# Design review: a nanobody against an HTH cro/C1-type domain

The target is an HTH cro/C1-type domain-containing protein from Actinomycetes, and the chain shown may be only one domain of it. The binder is a nanobody, numbered sequentially along the chain.

Target: MDTTDQYTQEEIPLSPKGIGTWVRKRRQTLSITQQELATSTNVSRQAIARLEKGSPDVRLSTALDAIQALRGQGNGA

Starting binder: DVQLQASGGGSVQAGGSLRLSCVASQNSSSPSHTGWYRQVPGSQRERVALISDRFTFPAGSVEGRFTISRDNAKNSIYLQMNNLKPEDSAVYYCRAEFGRLYWGQGTQVTVSS

The two are predicted to dock like this:
């Protein structure tokens, strides 16, 4: 049994590059484009691109909204 | 295991409407993401619309025509499809993520001109 069952959404690294990599991988797993994520979270596509590259000057609200949109509420705890 | 039951497909003329439903058979929690994908023979499945919390992700080709919604009390999601076009003809699959990905059986949508 392989542990590559695609992706666990419970582990988000707490660094700009870690968050950016997680966002990109999760978005691709869901087949969501950068533009679609930007539209859903009400930011520009360029803001999503900067977030995914791990830019340290991305607004916290942008990062948190993207994470919430892509992580979801799977364990309603 | 979770089983997803999709329904609501059928044949309509272009410009018509259909509403797809997908019911999860059992779960003790809400899914993280749920939504609809579609596939025509010879192509990969493509995302039609996903919903997560307060966020929705309609594909550009269906934006403004299709609306995804969720009723957590009934463990159901819906896809309201308006102004249907022949290119919307496909098998539609619901998908849900409850820790793992689950797919429903397909339901055929056929739009004639």
């Amino acid at each position: 049994m392989d542990t590559t069952d695609q992706y666990t959404q419970e582990e988000i690294p707490l660094s700009p590059k870690g968050i950016g990599t997680w966002v990109r991988k999760r978005r691709q797993t869901l087949s969501i484009t950068q533009q679609e994520l930007a539209t859903s979270t009400n930011v520009s596509r360029q803001a999503i691109a900067r977030l995914e590259k791990g830019s340290p000057d991305v607004r916290l609200s942008t990062a948190l909204d993207a994470i919430q949109a892509l992580r979801g509420q799977g364990n309603g705890a | 295991d979770v089983q997803l039951q999709a329904s609501g497909g059928g044949s309509v003329q272009a410009g018509g409407s259909l509403r797809l439903s997908c019911v999860a058979s059992q779960n003790s929690s809400s899914p993280s993401h749920t939504g609809w994908y579609r596939q025509v023979p010879g192509s990969q499945r493509e995302r039609v619309a996903l919903i997560s919390d307060r966020f929705t992700f309609p594909a550009g080709s269906v934006e403004g025509r299709f609306t995804i919604s969720r009723d957590n009390a009934k463990n159901s999601i819906y896809l309201q499809m308006n102004n249907l076009k022949p290119e919307d003809s496909a098998v539609y699959y619901c998908r849900a993520e409850f820790g793992r990905l689950y797919w429903g059986q397909g339901t055929q949508v056929t739009v004639s001109s």

The structures come from a model and the binding outcomes are predictions scored from those modelled interfaces; nothing here has been measured.

## Round 1: S to I at position 28, S to T at position 32

Both positions are in the binder's CDR1. In the starting design, which is the first baseline, S28 has no steady contact with the target, while S32 sits against the target's G72. One edit adds a greasy side chain where nothing is touched; the other adds a single methyl group at the interface.

In silico, the pair performs about the same as the baseline, which stays as it is. I28 still finds no steady partner, and T32 makes only faint contact with R26, R71, G72 and Q73. Nearby, H33 loses its H-bond to the backbone of L70 and its contact with R71, and Y37 loses its H-bond to the backbone of L30. Those losses would suggest a penalty, so the contacts do not explain the level result.

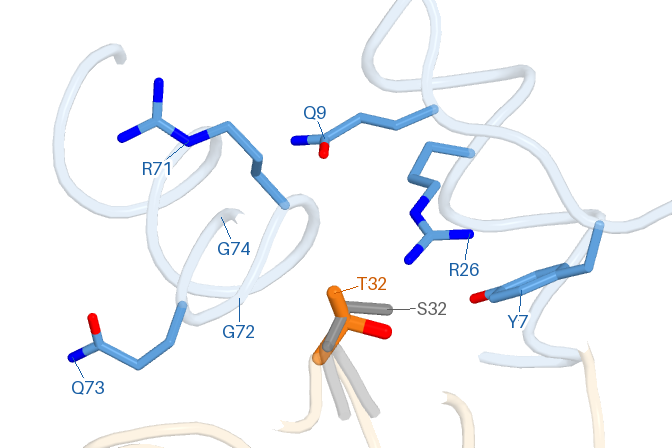
Close-up of S to T at position 32 on the binder, with the old side chain gray, the new one orange and target residues including Q9, R26, R71, G72 and Q73 in blue. Here and below, any dashes link polar atoms that lie close in one sampled model; only those that persist from model to model count as bonds in the text.

## Round 2: H to Q at position 33

H33, also in CDR1, is one of the busiest residues in the baseline. Its side chain H-bonds to R26 and to the backbone of A69 and L70, and its ring lies against L30, L70 and R71. Q keeps the ability to H-bond but gives up the aromatic ring.

Computed binding barely moves, and the baseline is kept. Q33 retains only its contact with L30, and L50 in CDR2 lets go of I32. So much lost contact with so little predicted cost is not explained by the model; it may mean that the H-bonds of H33 contribute less than their number implies.

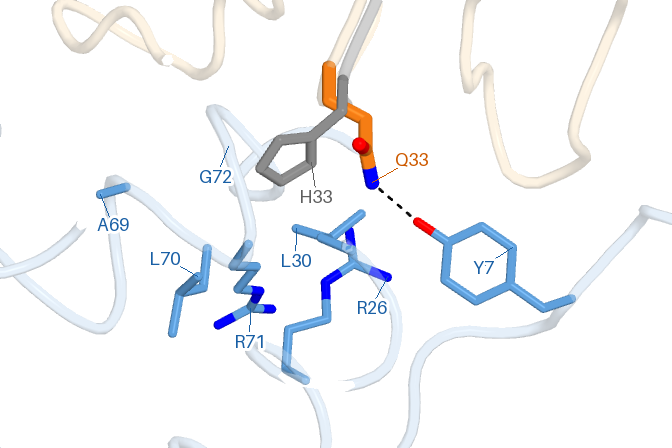
Close-up of H to Q at position 33 on the binder, near R26, L30, A69, L70 and R71 of the target.

## Round 3: F to S at position 55

F55 is in CDR2, where its ring rests on the target's T41, Q68 and A69. The edit swaps a large aromatic side chain for a small polar one.

The variant ranks level with the baseline, which does not change. S55 H-bonds to S40 instead. Elsewhere, R54 settles against Q68 and E97 picks up an H-bond and contact with T8, while H33 loses its hold on R71 and the backbone of L70, and S52 its H-bond to the backbone of A69. A likely reading is that the new polar contacts roughly pay for the lost aromatic surface.

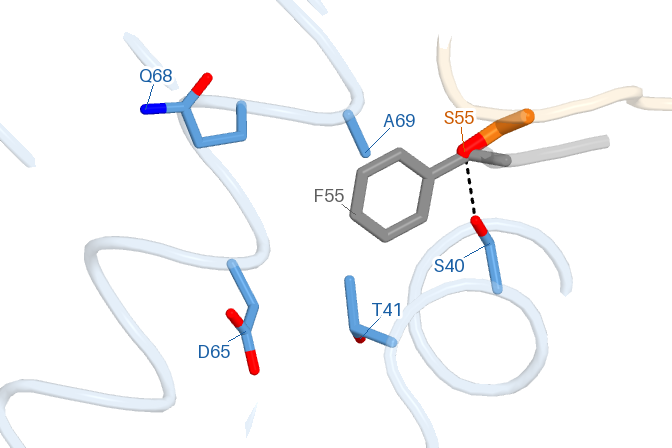
Close-up of F to S at position 55 on the binder, near S40, T41, Q68 and A69 of the target.

## Round 4: P to K at position 31

P31 is in CDR1, at the edge of the interface, in faint contact with the target's Q73 and G74. K brings a long, positively charged chain to that edge.

The edit is predicted neither to improve nor to impair binding to any real degree, so the baseline stands. K31 makes equally light contact, now with G72, Q73 and G74. H33 again loses R71 and the backbone of L70, and L50 loses I32. None of the residues K31 reaches is acidic, which probably leaves its charge without a partner.

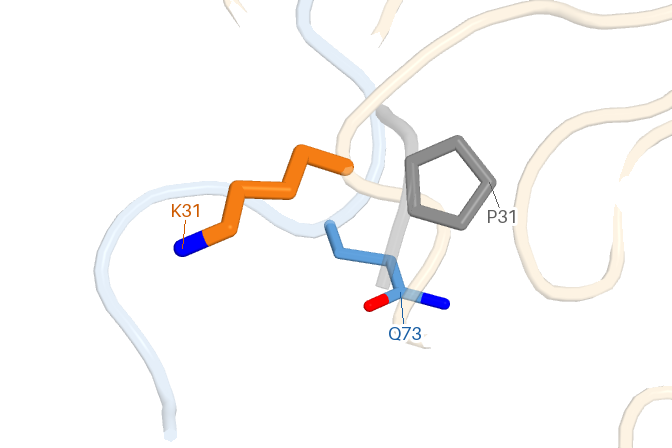
Close-up of P to K at position 31 on the binder, near Q73 of the target.

## Round 5: H to F at position 33, R to L at position 54

This round starts from the same baseline. H33 has the contacts described in round 2: H-bonds to R26 and to the backbone of A69 and L70, with its ring against L30, L70 and R71. R54, in CDR2, forms a salt bridge with the target's D65. Both edits trade polar or charged side chains for greasy ones.

The pair outperforms the baseline in silico and becomes the new baseline. F33 now lies against R26, L30, L70 and G72, and L54 against Q68 and G74. R47 gains contact with S31, S52 with G72, and the backbone of D53 H-bonds to that of G72. In return, S52 and D53 lose H-bonds to the A69 backbone and to Q68. A greasy ring probably suits the leucines L30 and L70, but this round alone cannot divide the gain between the two edits.

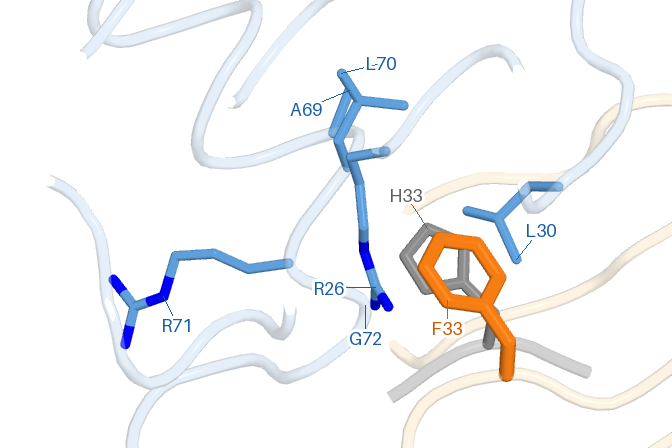
Close-up of H to F at position 33 on the binder, near R26, L30, L70, R71 and G72 of the target.

## Round 6: P to M at position 31, F to N at position 57

In the new baseline, P31 has no steady contact. F57, in CDR2, sits against the target's I32 and S40. M would lengthen the CDR1 side chain, and N would replace an aromatic ring with a small polar group.

The double edit is predicted to impair binding, so the baseline holds. M31 only grazes Q73, while N57 leaves I32 and S40 for E36. F55 moves from A69 to I32, and L101 in CDR3 gains contact with L30. Losing the greasy contact between position 57 and I32 is a plausible cause, though the two edits are not separated.

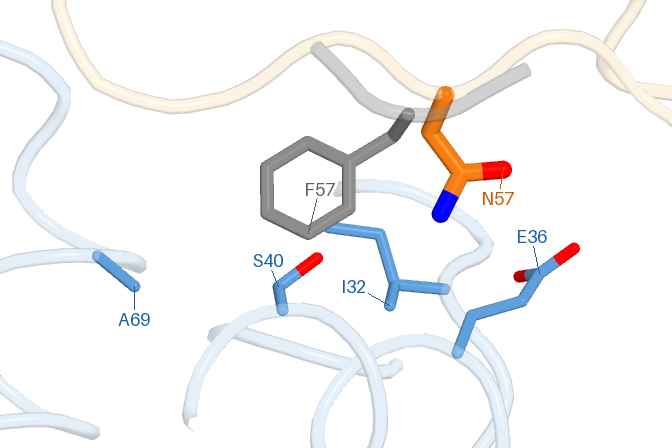
Close-up of F to N at position 57 on the binder, near I32, E36, S40 and A69 of the target.

## Round 7: F to Q at position 33

F33 now rests against the target's R26, L30, L70 and G72. The edit puts Q there, as in round 2, but this time it replaces F rather than H.

This variant ranks far worse, and F33 stays. The model does not place Q33 with any confidence, so its contacts cannot be read. The likely reason is that Q cannot replace the greasy aromatic surface that F offers to L30 and L70.

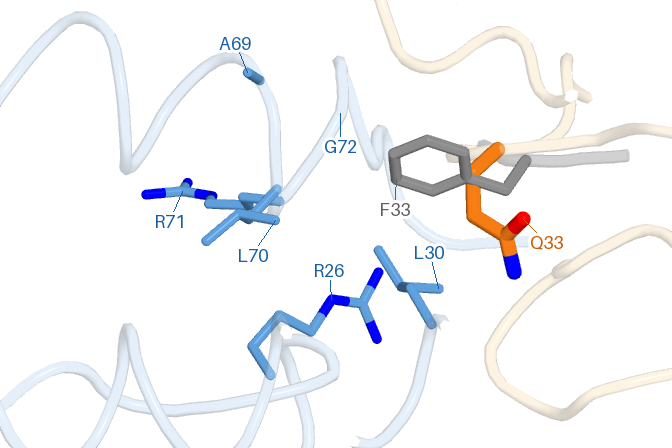
Close-up of F to Q at position 33 on the binder, near R26, L30, L70 and G72 of the target.

## Round 8: F to L at position 57

F57 touches I32 and S40 on the target. L is also greasy, but smaller and without a ring.

Computed binding goes up, and L57 joins the baseline. The new side chain keeps I32 and exchanges S40 for E36. F33 trades R26 for R71, and L50 loses L30. A compact greasy side chain may simply fit better beside I32 than a bulky ring.

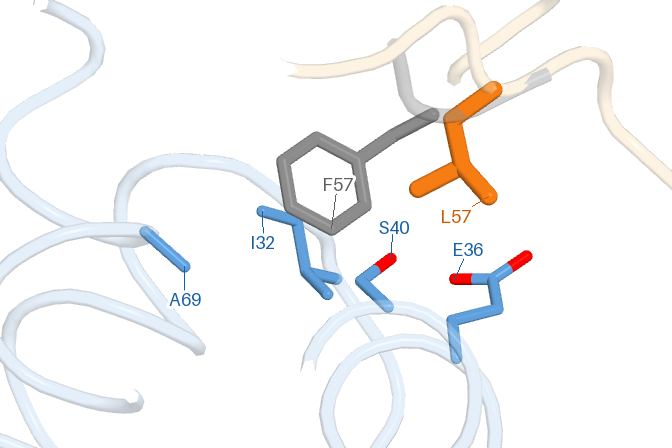
Close-up of F to L at position 57 on the binder, near I32, E36 and S40 of the target.

## Round 9: L to D at position 57

L57 now lies against I32 and E36. D is of similar size but carries a negative charge.

The edit is predicted to diminish binding by a wide margin, and L57 remains. D57 sits close to E36, which is also negative, and repulsion between the two is the probable cause. Some contacts are gained, with F33 on R26, L54 on G72 and P58 on E36, but D53 loses Q73 and F55 loses A69.

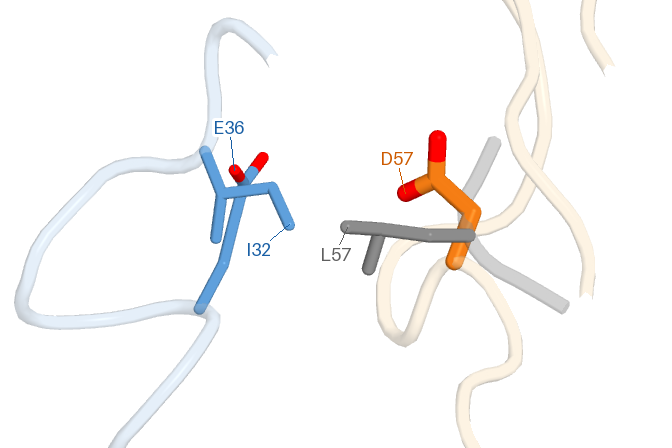
Close-up of L to D at position 57 on the binder, near I32 and E36 of the target.

## Round 10: L to R at position 54

L54 rests on Q68 and Q73 of the target. This edit restores the R of the starting design, by itself, in the current baseline.

The result is a tie, and L54 is kept. R54 now lies against A69, and its earlier salt bridge with D65 does not return. Position 54 seems indifferent to charge, which suggests that the gain in round 5 came mostly from F33, although the surrounding design has changed since then.

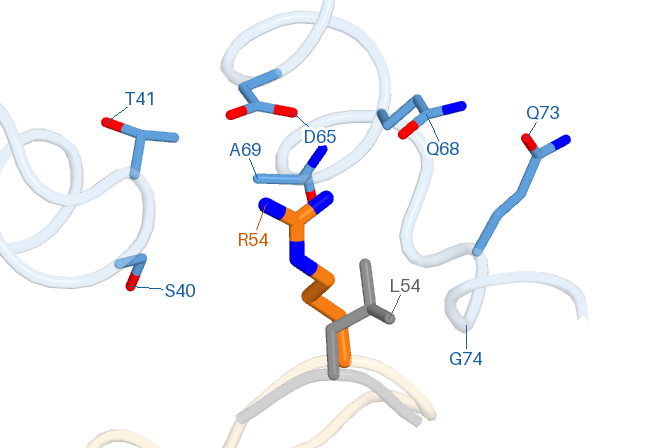
Close-up of L to R at position 54 on the binder, near D65, Q68, A69 and Q73 of the target.

## Round 11: F to W at position 55

F55 touches S40 and A69 in the baseline. W is larger, and its ring can also H-bond.

In silico the variant neither outperforms nor underperforms the baseline, which carries on unchanged. W55 keeps S40 and A69, adds I32, and H-bonds to the backbone of A69, while S32 loses Q73. The contacts look richer, yet no predicted gain follows, and they do not show why.

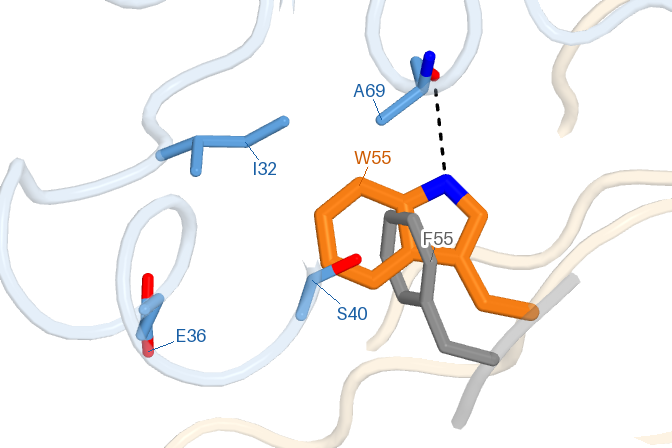
Close-up of F to W at position 55 on the binder, near I32, S40 and A69 of the target.

## Round 12: L to F at position 50

L50, in CDR2, sits against the target's I32. F is greasy too, but larger and aromatic.

The edit underperforms the baseline heavily in silico, so L50 stays. F50 keeps I32 and even adds L30, so the contacts do not account for the drop. The extra bulk may strain its surroundings, but that is only a guess.

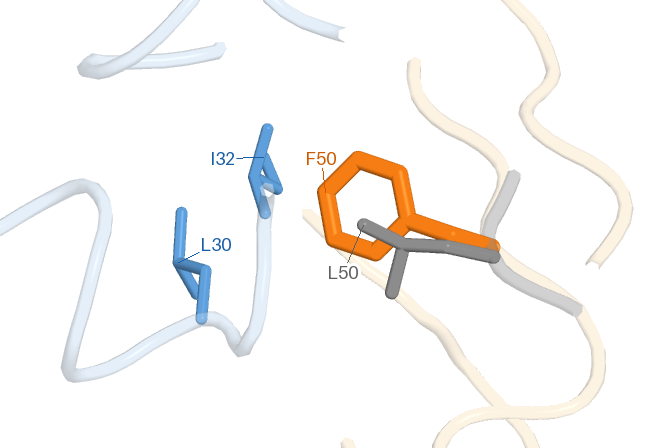
Close-up of L to F at position 50 on the binder, near L30 and I32 of the target.

## Round 13: E to L at position 97, L to S at position 101

Both residues are in CDR3. E97 forms a salt bridge with the target's R26, and L101 makes faint contact with T29 and L30. One edit removes a charge; the other replaces a greasy side chain with a small polar one.

Together they rank far worse, and the baseline is retained. L97 leans on T8 instead, S101 has no steady contact, and the whole binder shifts on the target. Loss of the charge pairing with R26 is a reasonable suspect, but the edits were not tried apart here.

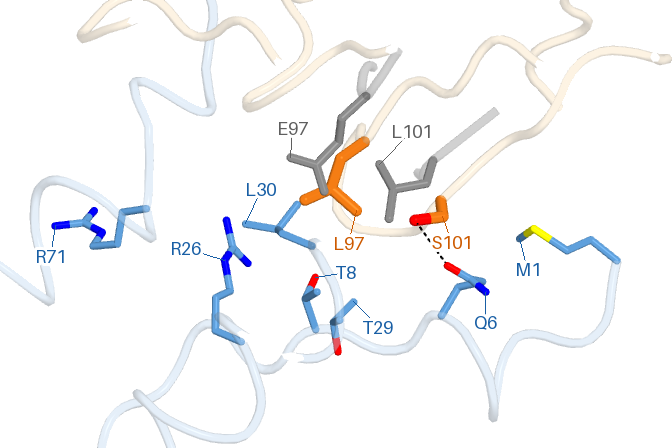
Close-up of E to L at position 97 and L to S at position 101 on the binder, near T8, R26, T29 and L30 of the target.

## Round 14: P to L at position 58

P58 is in CDR2, next to L57, and only brushes the target's E36. L is greasy and more flexible than P.

The edit is predicted to improve binding, and L58 enters the baseline. Its own contact with E36 is as slight as before; the one change listed is that Y37 now rests against S31. The contacts do not really explain the gain, which may come from the loop rather than from direct touch.

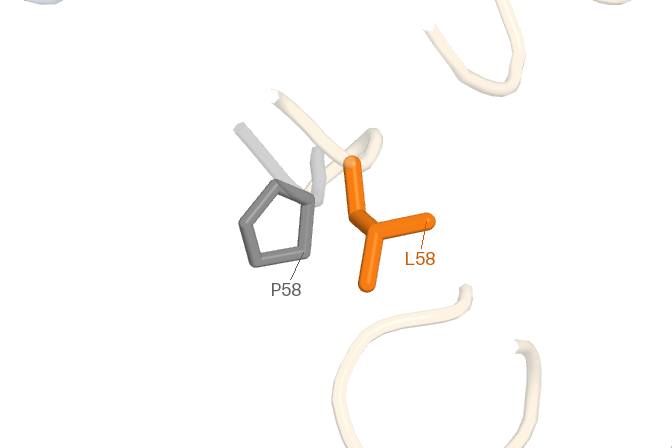
Close-up of P to L at position 58 on the binder, where no target residue is close enough to be drawn.

## Round 15: F to H at position 33, L to P at position 58

F33 lies against L30, L70, R71 and G72 of the target, and L58 brushes E36. Both edits restore residues of the starting design.

Computed binding goes down sharply, and both F33 and L58 are kept. H33 holds L30, L70 and R71 and gains an H-bond to the backbone of A69, but loses G72; P58 touches E36 as lightly as L58 did. The H-bond evidently does not make up for the change, perhaps because H is more polar than F. How much each edit costs remains open.

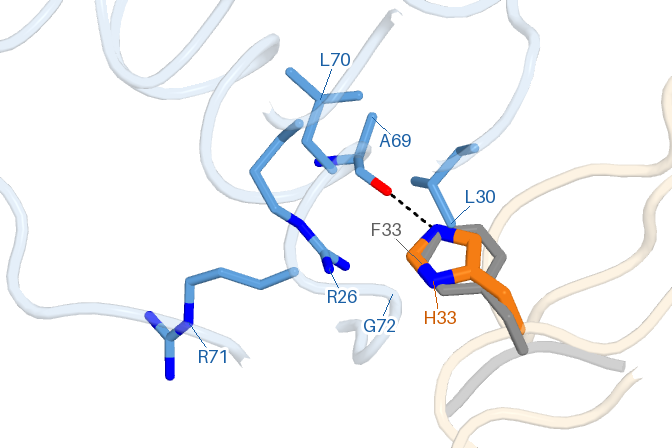
Close-up of F to H at position 33 on the binder, near L30, A69, L70, R71 and G72 of the target.

## Round 16: F to Y at position 55, L to K at position 57

F55 touches I32, S40 and A69 of the target, and L57 touches I32 and E36. Y adds a hydroxyl to the ring, and K brings a positive charge near the negative E36.

The pair ranks far worse, leaving the baseline as it was. Neither new side chain is placed with confidence, so there are no contacts to reason from. The opposite charge near E36 is not enough to rescue this combination, and the blame cannot be split.

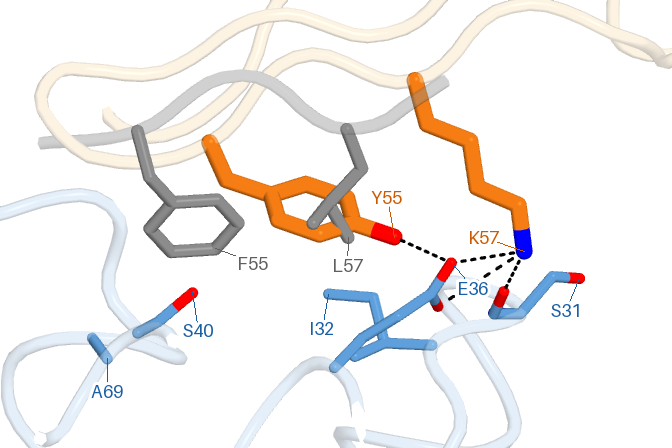
Close-up of F to Y at position 55 and L to K at position 57 on the binder, near I32, E36, S40 and A69 of the target.

## Round 17: L to M at position 101

L101 in CDR3 lightly touches the target's T29. M is similarly greasy, but longer and more flexible.

Binding is predicted to stay about where it was, and so does the baseline. M101 touches T29 and L30, both lightly. Swapping one greasy side chain for another at a weak contact plausibly changes little.

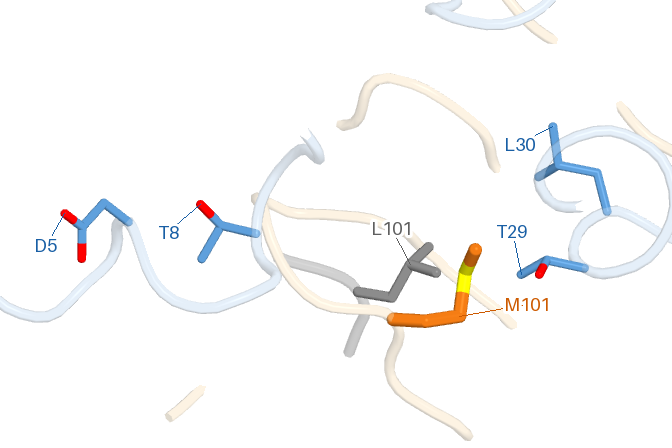
Close-up of L to M at position 101 on the binder, near T29 and L30 of the target.

## Round 18: S to T at position 32, F to H at position 33

S32 now H-bonds to the target's Q9, and F33 lies against L30, L70, R71 and G72. The edits put T and H at these neighbouring CDR1 positions.

This variant ranks worse than the baseline, which is not replaced. T32 gives up Q9 for G72. H33 keeps L30 and L70 and H-bonds to the backbone of A69, but loses R71 and G72. Y37 also loses its H-bond to the backbone of L30, and S52 its contact with G72. The smaller greasy surface at position 33 is a likely contributor, though T32 may share the cost.

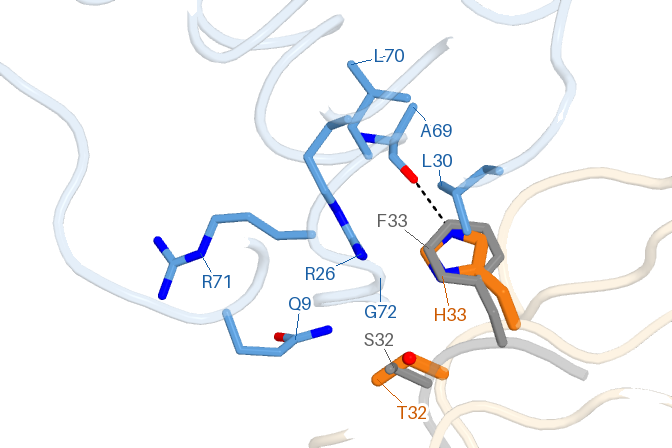
Close-up of S to T at position 32 and F to H at position 33 on the binder, near Q9, L30, A69, L70, R71 and G72 of the target.

## The final design

The best design is the baseline set in round 14. It carries F33, L54, L57 and L58, and is predicted to bind far better than the starting design, on a modelled interface of moderate confidence.

Final binder: DVQLQASGGGSVQAGGSLRLSCVASQNSSSPSFTGWYRQVPGSQRERVALISDLFTLLAGSVEGRFTISRDNAKNSIYLQMNNLKPEDSAVYYCRAEFGRLYWGQGTQVTVSS

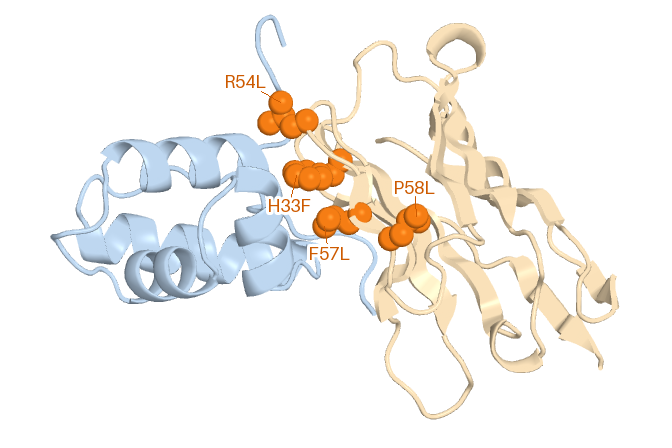
The whole final complex, with the target pale blue, the binder pale orange and the side chains that differ from the start shown as orange spheres.

## What this target wants from a binder

The predictions favor a greasy centre with charged and polar contacts around it. At position 33 they favor F, against the target's L30, L70, R71 and G72. Q in its place is strongly disfavored, and H falls behind in both pairs that include it. At position 57 they favor a compact greasy side chain beside I32 and E36: L ranks above F, and D is a clear thing to avoid. N and K also do poorly there, but only alongside other edits. At position 50, keep L against I32 and avoid the larger F.

Around that centre, R47 pairs with E36 and E97 with R26. R47 was never varied, and E97 was changed only together with L101, so keeping both charges is sensible rather than proven. L at position 58 is favored over P, for reasons the contacts do not show.

Other positions leave more freedom. Position 54 accepts L or R, and position 55 accepts F, S or W, with a caution over Y, which was tried only beside K57. Position 101 takes L or M. Edits at positions 28, 31 and 32 bring no predicted gain. The broader lesson is that more contacts do not guarantee a better prediction: F50 and W55 both add some, and neither ranks higher.